# Candidate swaps in a three-helix contact with a DUF977 family protein

The target was a DUF977 family protein from *Escherichia coli*; the chain used may be one domain of it. The binder was a 92-residue minibinder.

Target sequence: MGAIYTEEQRERLQRHIVDLVRKNGRMTMPQLASTTYASHDSIRRYLKMLVSQGEVYVVSGKGVFLSEGVYREWLASSARKARVIRKTSTKNRVKPEHNRNRLI

Starting binder sequence: DLSEEQLELILLILLDALAENDEEGVRYMLRRIRRHSKENAEAVKNFFLRFMSNPESLAAFGFSEEQVRRFRRMFLRIFEEVELELEREESQ

All structures and effects described here were computed from models of the interface; none was measured in an experiment.

## The site and the starting contacts

The site on the target had two parts. One was a helical surface running through Y5, E8, Q9, R10, R12, L13, H16, I17 and L20, rich in charged and polar side chains but with nonpolar ones among them. The other ran from A33 to Y46 and included the short loop Y37, A38 and S39, with T35 and T36 just before it and S42, R45 and Y46 after it.

The starting binder met both parts mainly with its first two helices. On helix 1, binder L12 and I13 packed against target L13, while binder E8 and D16 formed salt bridges with target R12 and R45. On helix 2, binder Y28 packed on target A38 and S39, and binder M29, R32, I33 and H36 gathered around target Y37. Helix 4 added a smaller contact, with binder F61 against target Q9.

## Binder helix 3 and the facing sides of helices 1 and 2

The first candidate carried the swap E39P, in helix 3 of the binder. It was predicted to stabilize the complex by a large margin, and P39 was carried forward. Neither the glutamate nor the proline had a steady contact with the target, and two contacts elsewhere were lost: binder L12 with target Q9, and binder A19 with target I4. The contacts therefore do not explain the gain. An effect within the binder itself is possible, since proline stiffens a chain, but the model does not show that this was the cause.

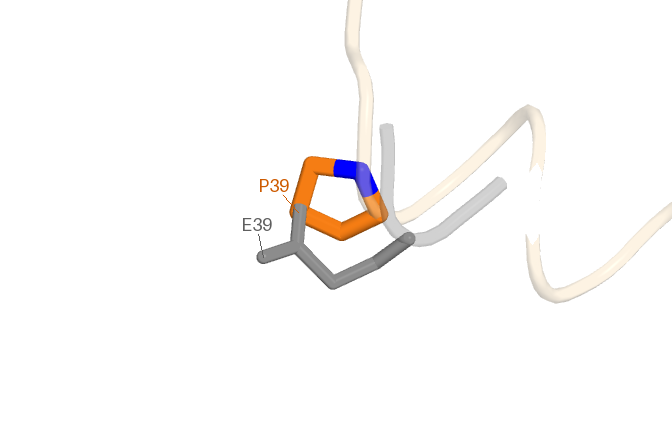
Close-up of the E39P swap, with the old side chain in gray and the new one in orange; target residues would be blue, but none is close enough to be drawn. Each close-up shows one of several predicted models, with close polar atoms joined by dashes; the text follows the consensus of the predictions, so the two can differ.

The next candidate tested Q6E on helix 1. It was expected to be a much weaker binder, so Q6 stayed. In the working design, Q6 had only a light contact with target T35. With glutamate, the binder could no longer be placed on the target with confidence, so no new contacts can be described. The swap replaced a neutral amide with a negative charge, and uncharged T35 offered that charge no partner, which may be part of the reason.

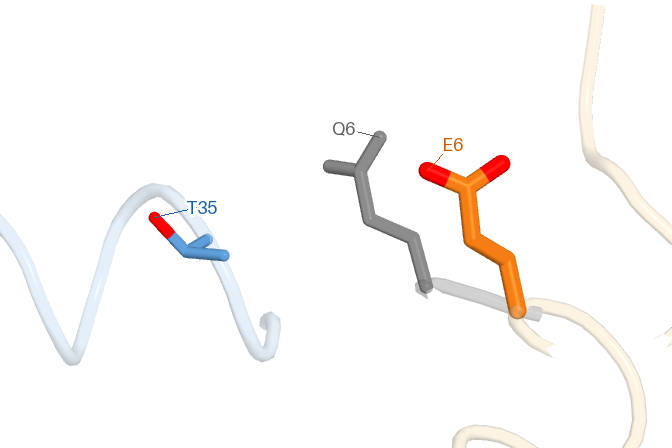
Close-up of the Q6E swap near target T35.

Y28H came next, on helix 2. This swap was predicted to destabilize the complex severely, and the working design kept its tyrosine. Y28 had packed on target A38 and S39, covering part of the loop with a large aromatic ring. Histidine has a smaller, more polar ring, which probably covers this surface less well. The prediction for H28 did not settle on a reliable placement, so its actual contacts remain unknown.

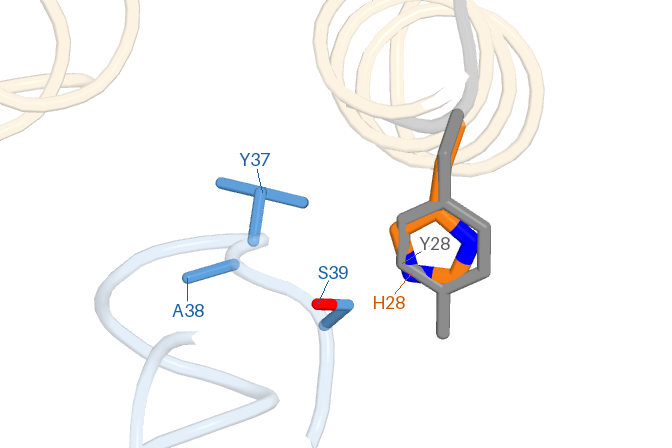
Close-up of the Y28H swap near target Y37, A38 and S39.

Two helix 1 swaps were then combined, Q6F and L12F. Together they were predicted to diminish binding greatly, and neither was kept. Binder L12 had packed on target R12 and L13, and its backbone had hydrogen bonded to target Q9; Q6 still lay lightly against T35. The variant had no dependable bound arrangement. Phenylalanine is bulkier than either residue it replaced, so crowding is a plausible cause, but the pair does not show which position was responsible.

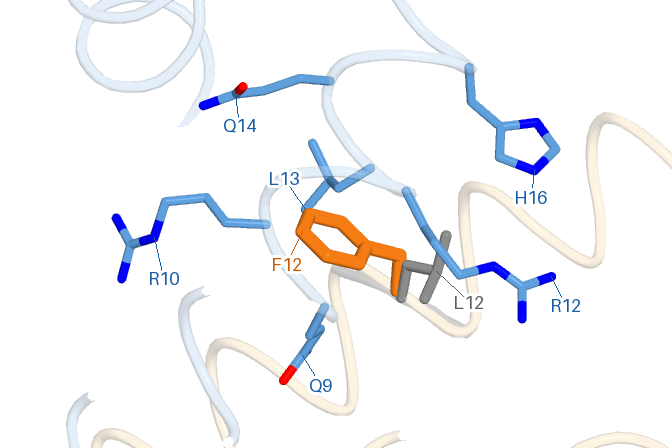
Close-up of the L12F swap, laid onto the earlier design's pose, with target Q9, R10, R12, L13, Q14 and H16.

Another pair, I10V on helix 1 and I33F on helix 2, changed two residues that both packed on target Y37. The candidate was expected to be a far weaker binder, and the working design was left unchanged. Valine is a slightly smaller nonpolar side chain than isoleucine, whereas phenylalanine brings in a larger aromatic ring. The altered shape beside Y37 may have mattered, but the model gave no trustworthy placement for the pair, and the two effects could not be separated here.

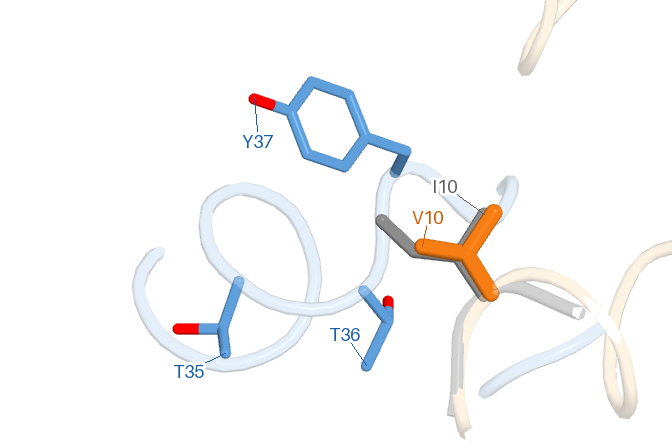
Close-up of the I10V swap near target T35, T36 and Y37.

## The far end of helix 1 and the neighboring helix 4

A19Q was made toward the end of helix 1, where the alanine only grazed target Y5. It was predicted to destabilize the complex strongly, and A19 was retained. On paper the glutamine did more than the alanine: it packed on Y5 and hydrogen bonded to target Q9. These added contacts do not explain the loss. One possible reading is that a longer polar side chain here cost more than its new contacts returned.

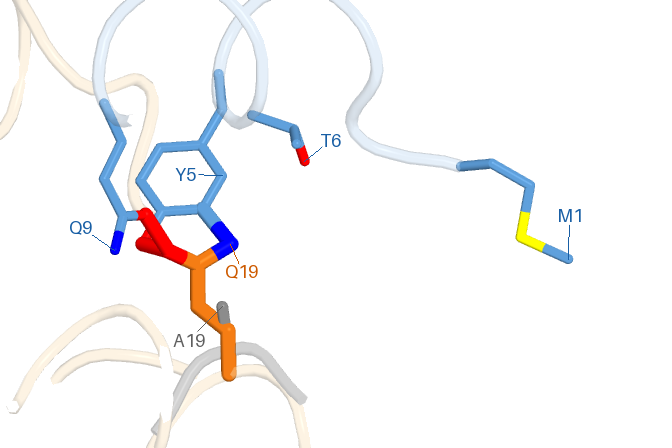
Close-up of the A19Q swap near target M1, Y5, T6 and Q9.

The same position was then given an aromatic side chain, A19Y. This too was predicted to diminish binding by a large margin, so the alanine remained. The tyrosine packed on target G2 instead of resting near Y5. Glutamine and tyrosine differ in chemistry, but both are much larger than alanine, and size is the simplest feature they share that might account for the two poor results.

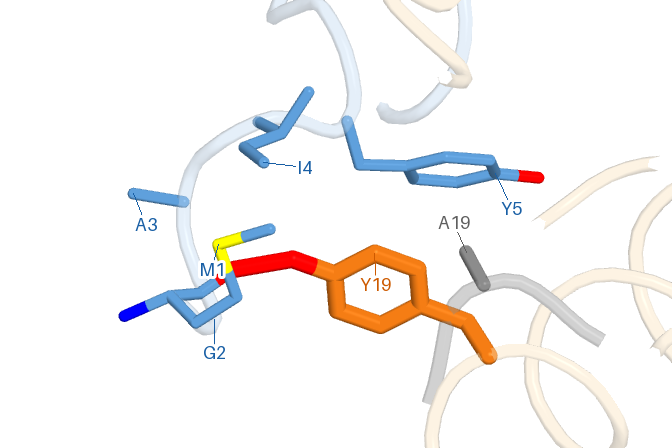
Close-up of the A19Y swap near target M1, G2, A3, I4 and Y5.

F63Y moved attention to the loop after helix 4. As a single swap it was expected to make a much weaker binder, and F63 was kept. The phenylalanine had no steady contact with the target, whereas the tyrosine formed a hydrogen bond to target Q9. A new polar contact would ordinarily seem helpful, so the contacts leave this result unexplained. They show only that one added hydrogen bond did not guarantee a better prediction.

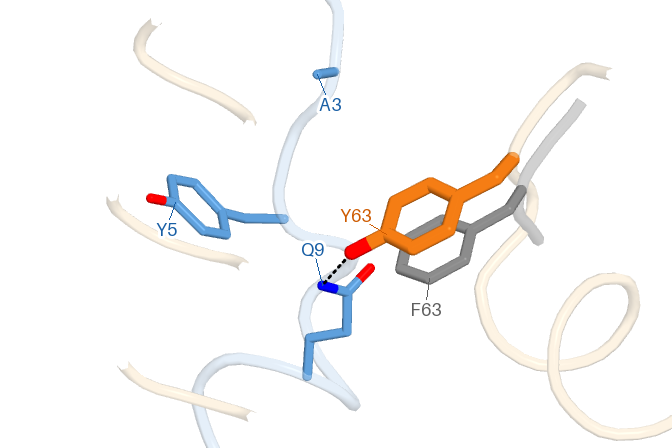
Close-up of the F63Y swap near target A3, Y5 and Q9.

The following candidate paired A60R, on helix 4, with F63Y. The pair was predicted to boost binding clearly, and both swaps entered the working design. A60 had barely reached target E8; R60 packed on it, although it also placed a positive charge close to target R12. Y63 again hydrogen bonded to Q9. Elsewhere, binder Q6 gained packing on T35 and a hydrogen bond to its backbone, and I10 gained packing on T36.

Both this pair and F63Y alone were built on the same working design, so adding A60R turned a large predicted loss into a gain. The attraction between R60 and the negative charge of E8 may have contributed. A60R was not tested without F63Y, however, so its effect alone is unknown.

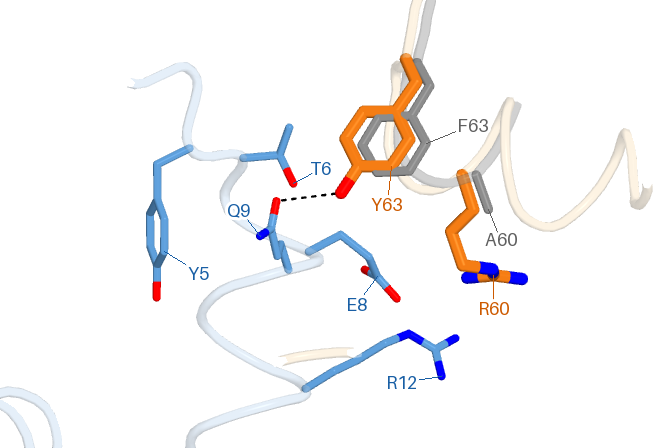
Close-up of the A60R and F63Y swaps near target Y5, T6, E8, Q9 and R12.

## The binder's first residues and the S39–S42 edge

L2P was made in the loop before helix 1. It was predicted to neither stabilize nor destabilize the complex noticeably, and it was not carried forward. L2 had only a slight contact with target Y37, and P2 had none that was steady. Binder A19 and Q67 both gained packing on target I4, without a visible benefit overall. Such a light starting contact probably left little to lose.

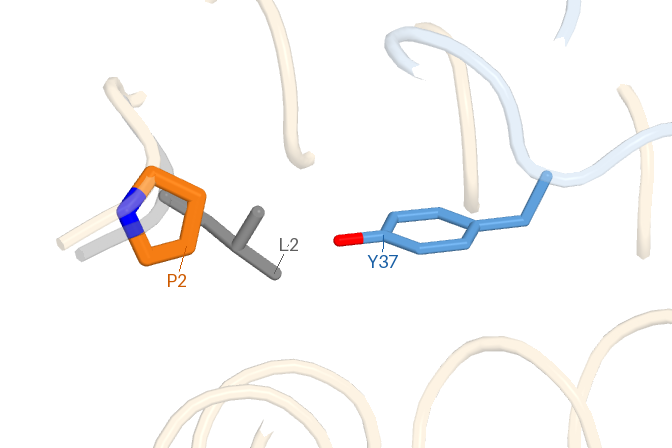
Close-up of the L2P swap near target Y37.

G25E, on helix 2, placed a side chain where the working design had none. The candidate was predicted to be a stronger binder by a clear margin, and E25 was carried forward. The glycine had no steady target contact. The glutamate packed on target S39 and hydrogen bonded to S39, to its backbone and to S42. A polar, negatively charged side chain suits these small hydroxyl-bearing residues, and the new hydrogen bonds are a likely source of the gain.

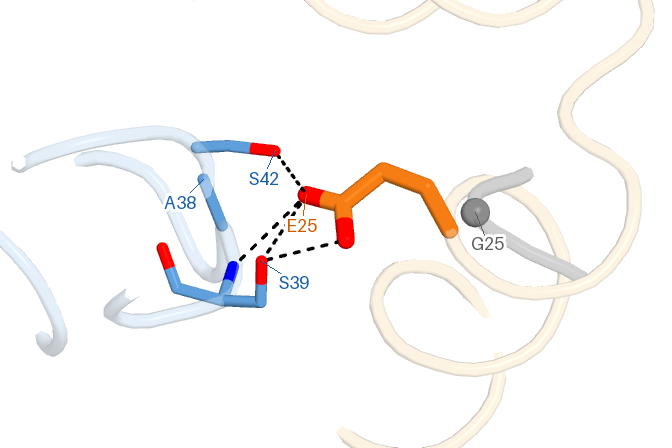
Close-up of the G25E swap near target A38, S39 and S42.

## Helix 2 and helix 1 around Y37

The next candidate combined M29L and R32E on helix 2. It was predicted to destabilize the complex severely, so both original residues stayed. M29 had packed on target A38; L29 made only light contact with T36 and Y37. R32 had packed on Y37 and hydrogen bonded to the backbone of A33, Y37 and A38, whereas E32 kept only the packing.

The binder also shifted on the target, and helix 1 lost Q6's contacts with T35 and L9's packing on T36. Reversing the charge at position 32 probably removed the basis for the backbone hydrogen bonds, but the combined test cannot assign the loss to R32E alone.

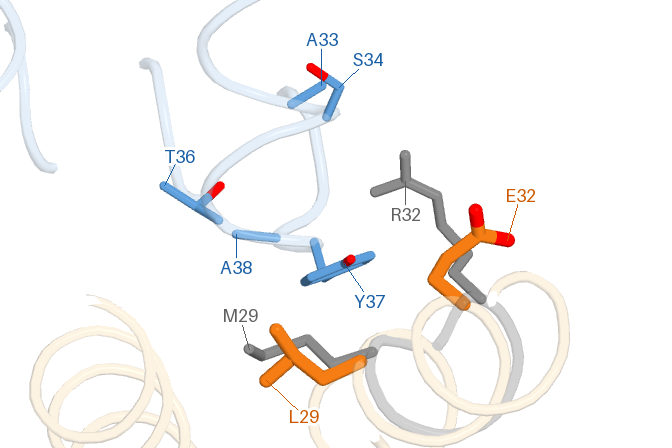
Close-up of the R32E and M29L swaps near target A33, S34, T36, Y37 and A38.

I10V then returned as a single swap. Its predicted effect on binding was negligible, and I10 was kept. Isoleucine had packed on T36 and Y37; valine kept the T36 contact but lost the one with Y37. Both are nonpolar and similar in size, which may be why so little changed. The earlier loss with I10V and I33F together is therefore hard to blame on I10V, although the working design had changed in between.

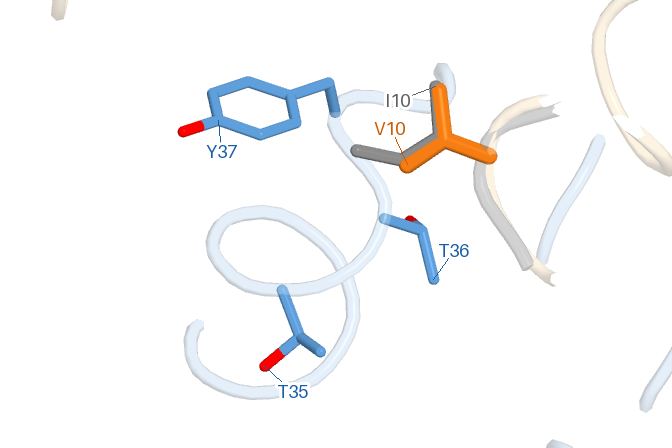
Close-up of the I10V swap near target T35, T36 and Y37.

H36D, near the end of helix 2, likewise left predicted binding about where it was, and the histidine remained. Both side chains hydrogen bonded to target Y37 and packed on it, so the local contact survived the change in charge and shape. Packing by Q6 on T35 and by I10 on T36 was lost elsewhere. The preserved contact with Y37 may explain the small net effect.

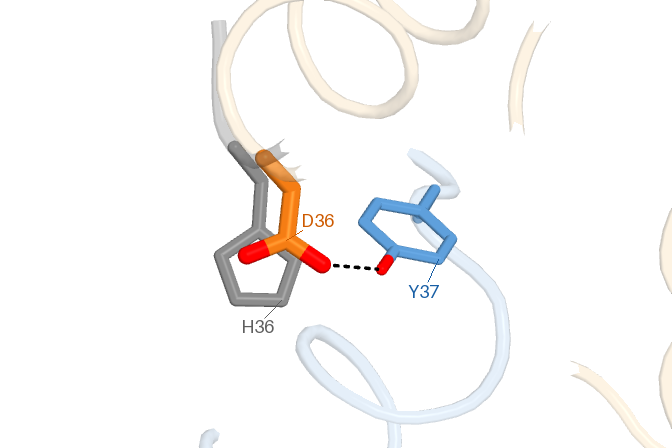
Close-up of the H36D swap near target Y37.

With I10K, helix 1 received a long, positively charged side chain in place of isoleucine. The candidate was expected to be a weaker binder, and the swap was dropped. K10 still packed on Y37 and gained a hydrogen bond to the backbone of T35, but the packing on T36 disappeared. Q6 also lost its contacts with T35, and L9 its packing on T36. A charged group probably suits this partly nonpolar contact less well than isoleucine or valine.

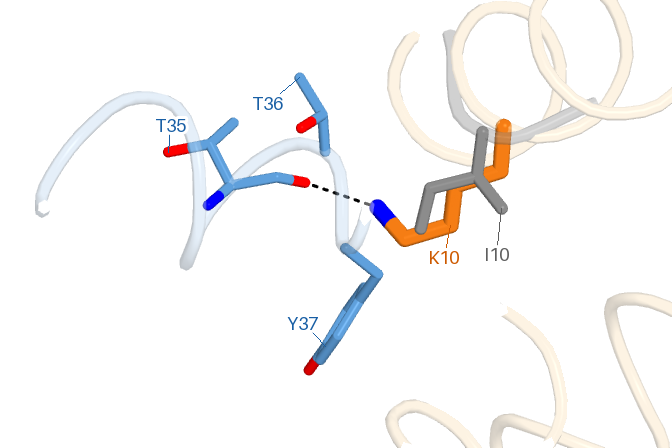
Close-up of the I10K swap near target T35, T36 and Y37.

Q6L and L9N were then tried together on helix 1. The pair was predicted to destabilize the complex greatly, and the working design kept Q6 and L9. Q6 had packed on T35 and hydrogen bonded to its backbone, while L9 had packed on H16 and T36. The swaps put a nonpolar side chain where a polar one had been and a polar one where a nonpolar one had been, a likely mismatch at both places. No reliable bound arrangement emerged, and the separate contributions remain unknown.

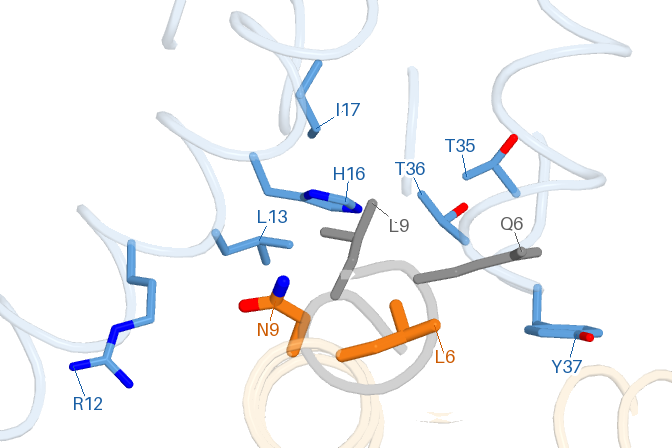
Close-up of the L9N and Q6L swaps near target R12, L13, H16, I17, T35, T36 and Y37.

## The resulting interface and what the target favors

The best design overall was the working design that carried E39P, A60R, F63Y and G25E. It was predicted to bind far more strongly than the starting design, with a confidently modelled interface.

Final binder sequence: DLSEEQLELILLILLDALAENDEEEVRYMLRRIRRHSKPNAEAVKNFFLRFMSNPESLARFGYSEEQVRRFRRMFLRIFEEVELELEREESQ

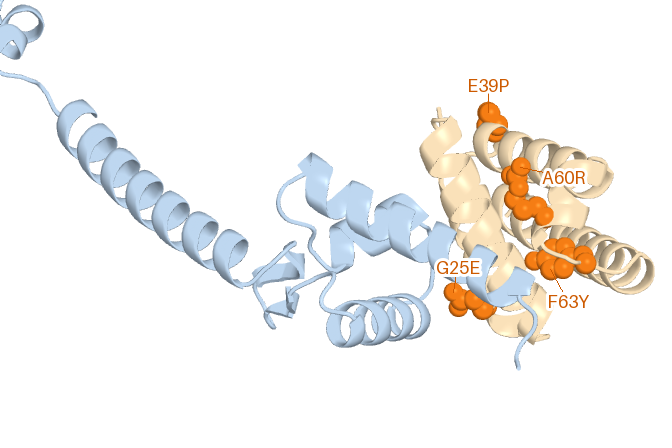
The whole final complex, with the target in pale blue, the binder in pale orange and the side chains that differ from the start as orange spheres.

The predictions favor a binder whose first helix offers nonpolar side chains at positions 9, 10, 12 and 13, facing target H16, L13, T36, Y37, A38 and Y46. At position 10, isoleucine and valine were nearly equivalent, while lysine was worse. The case against phenylalanine at 12 or asparagine at 9 is weaker, because each was tested only alongside a change at position 6. At position 6 itself, glutamine is favored over glutamate, and the candidates with phenylalanine or leucine there also did poorly. Acidic residues at 8, 16 and 20 suit the target's R12 and R10 in the final model, although none of them was varied.

On helix 2, the predictions favor tyrosine at 28 to cover A38 and S39, and glutamate at 25 to hydrogen bond with S39 and S42. Arginine at 32 looks valuable for its hydrogen bonds to the backbone of A33, Y37 and A38, but its replacement was tested only together with that of M29. Position 36 was more tolerant: histidine and aspartate both held on to Y37.

Near the far end of helix 1, a small alanine at 19 is favored over glutamine or tyrosine, even though both larger residues found contacts. Y63 is favored only in company with R60. The final model still places R60 close to the like charge of R12, so that pair is best treated as a unit. The gain from P39 should be kept in mind as well, but without a contact to explain it, it offers no rule about the target's surface.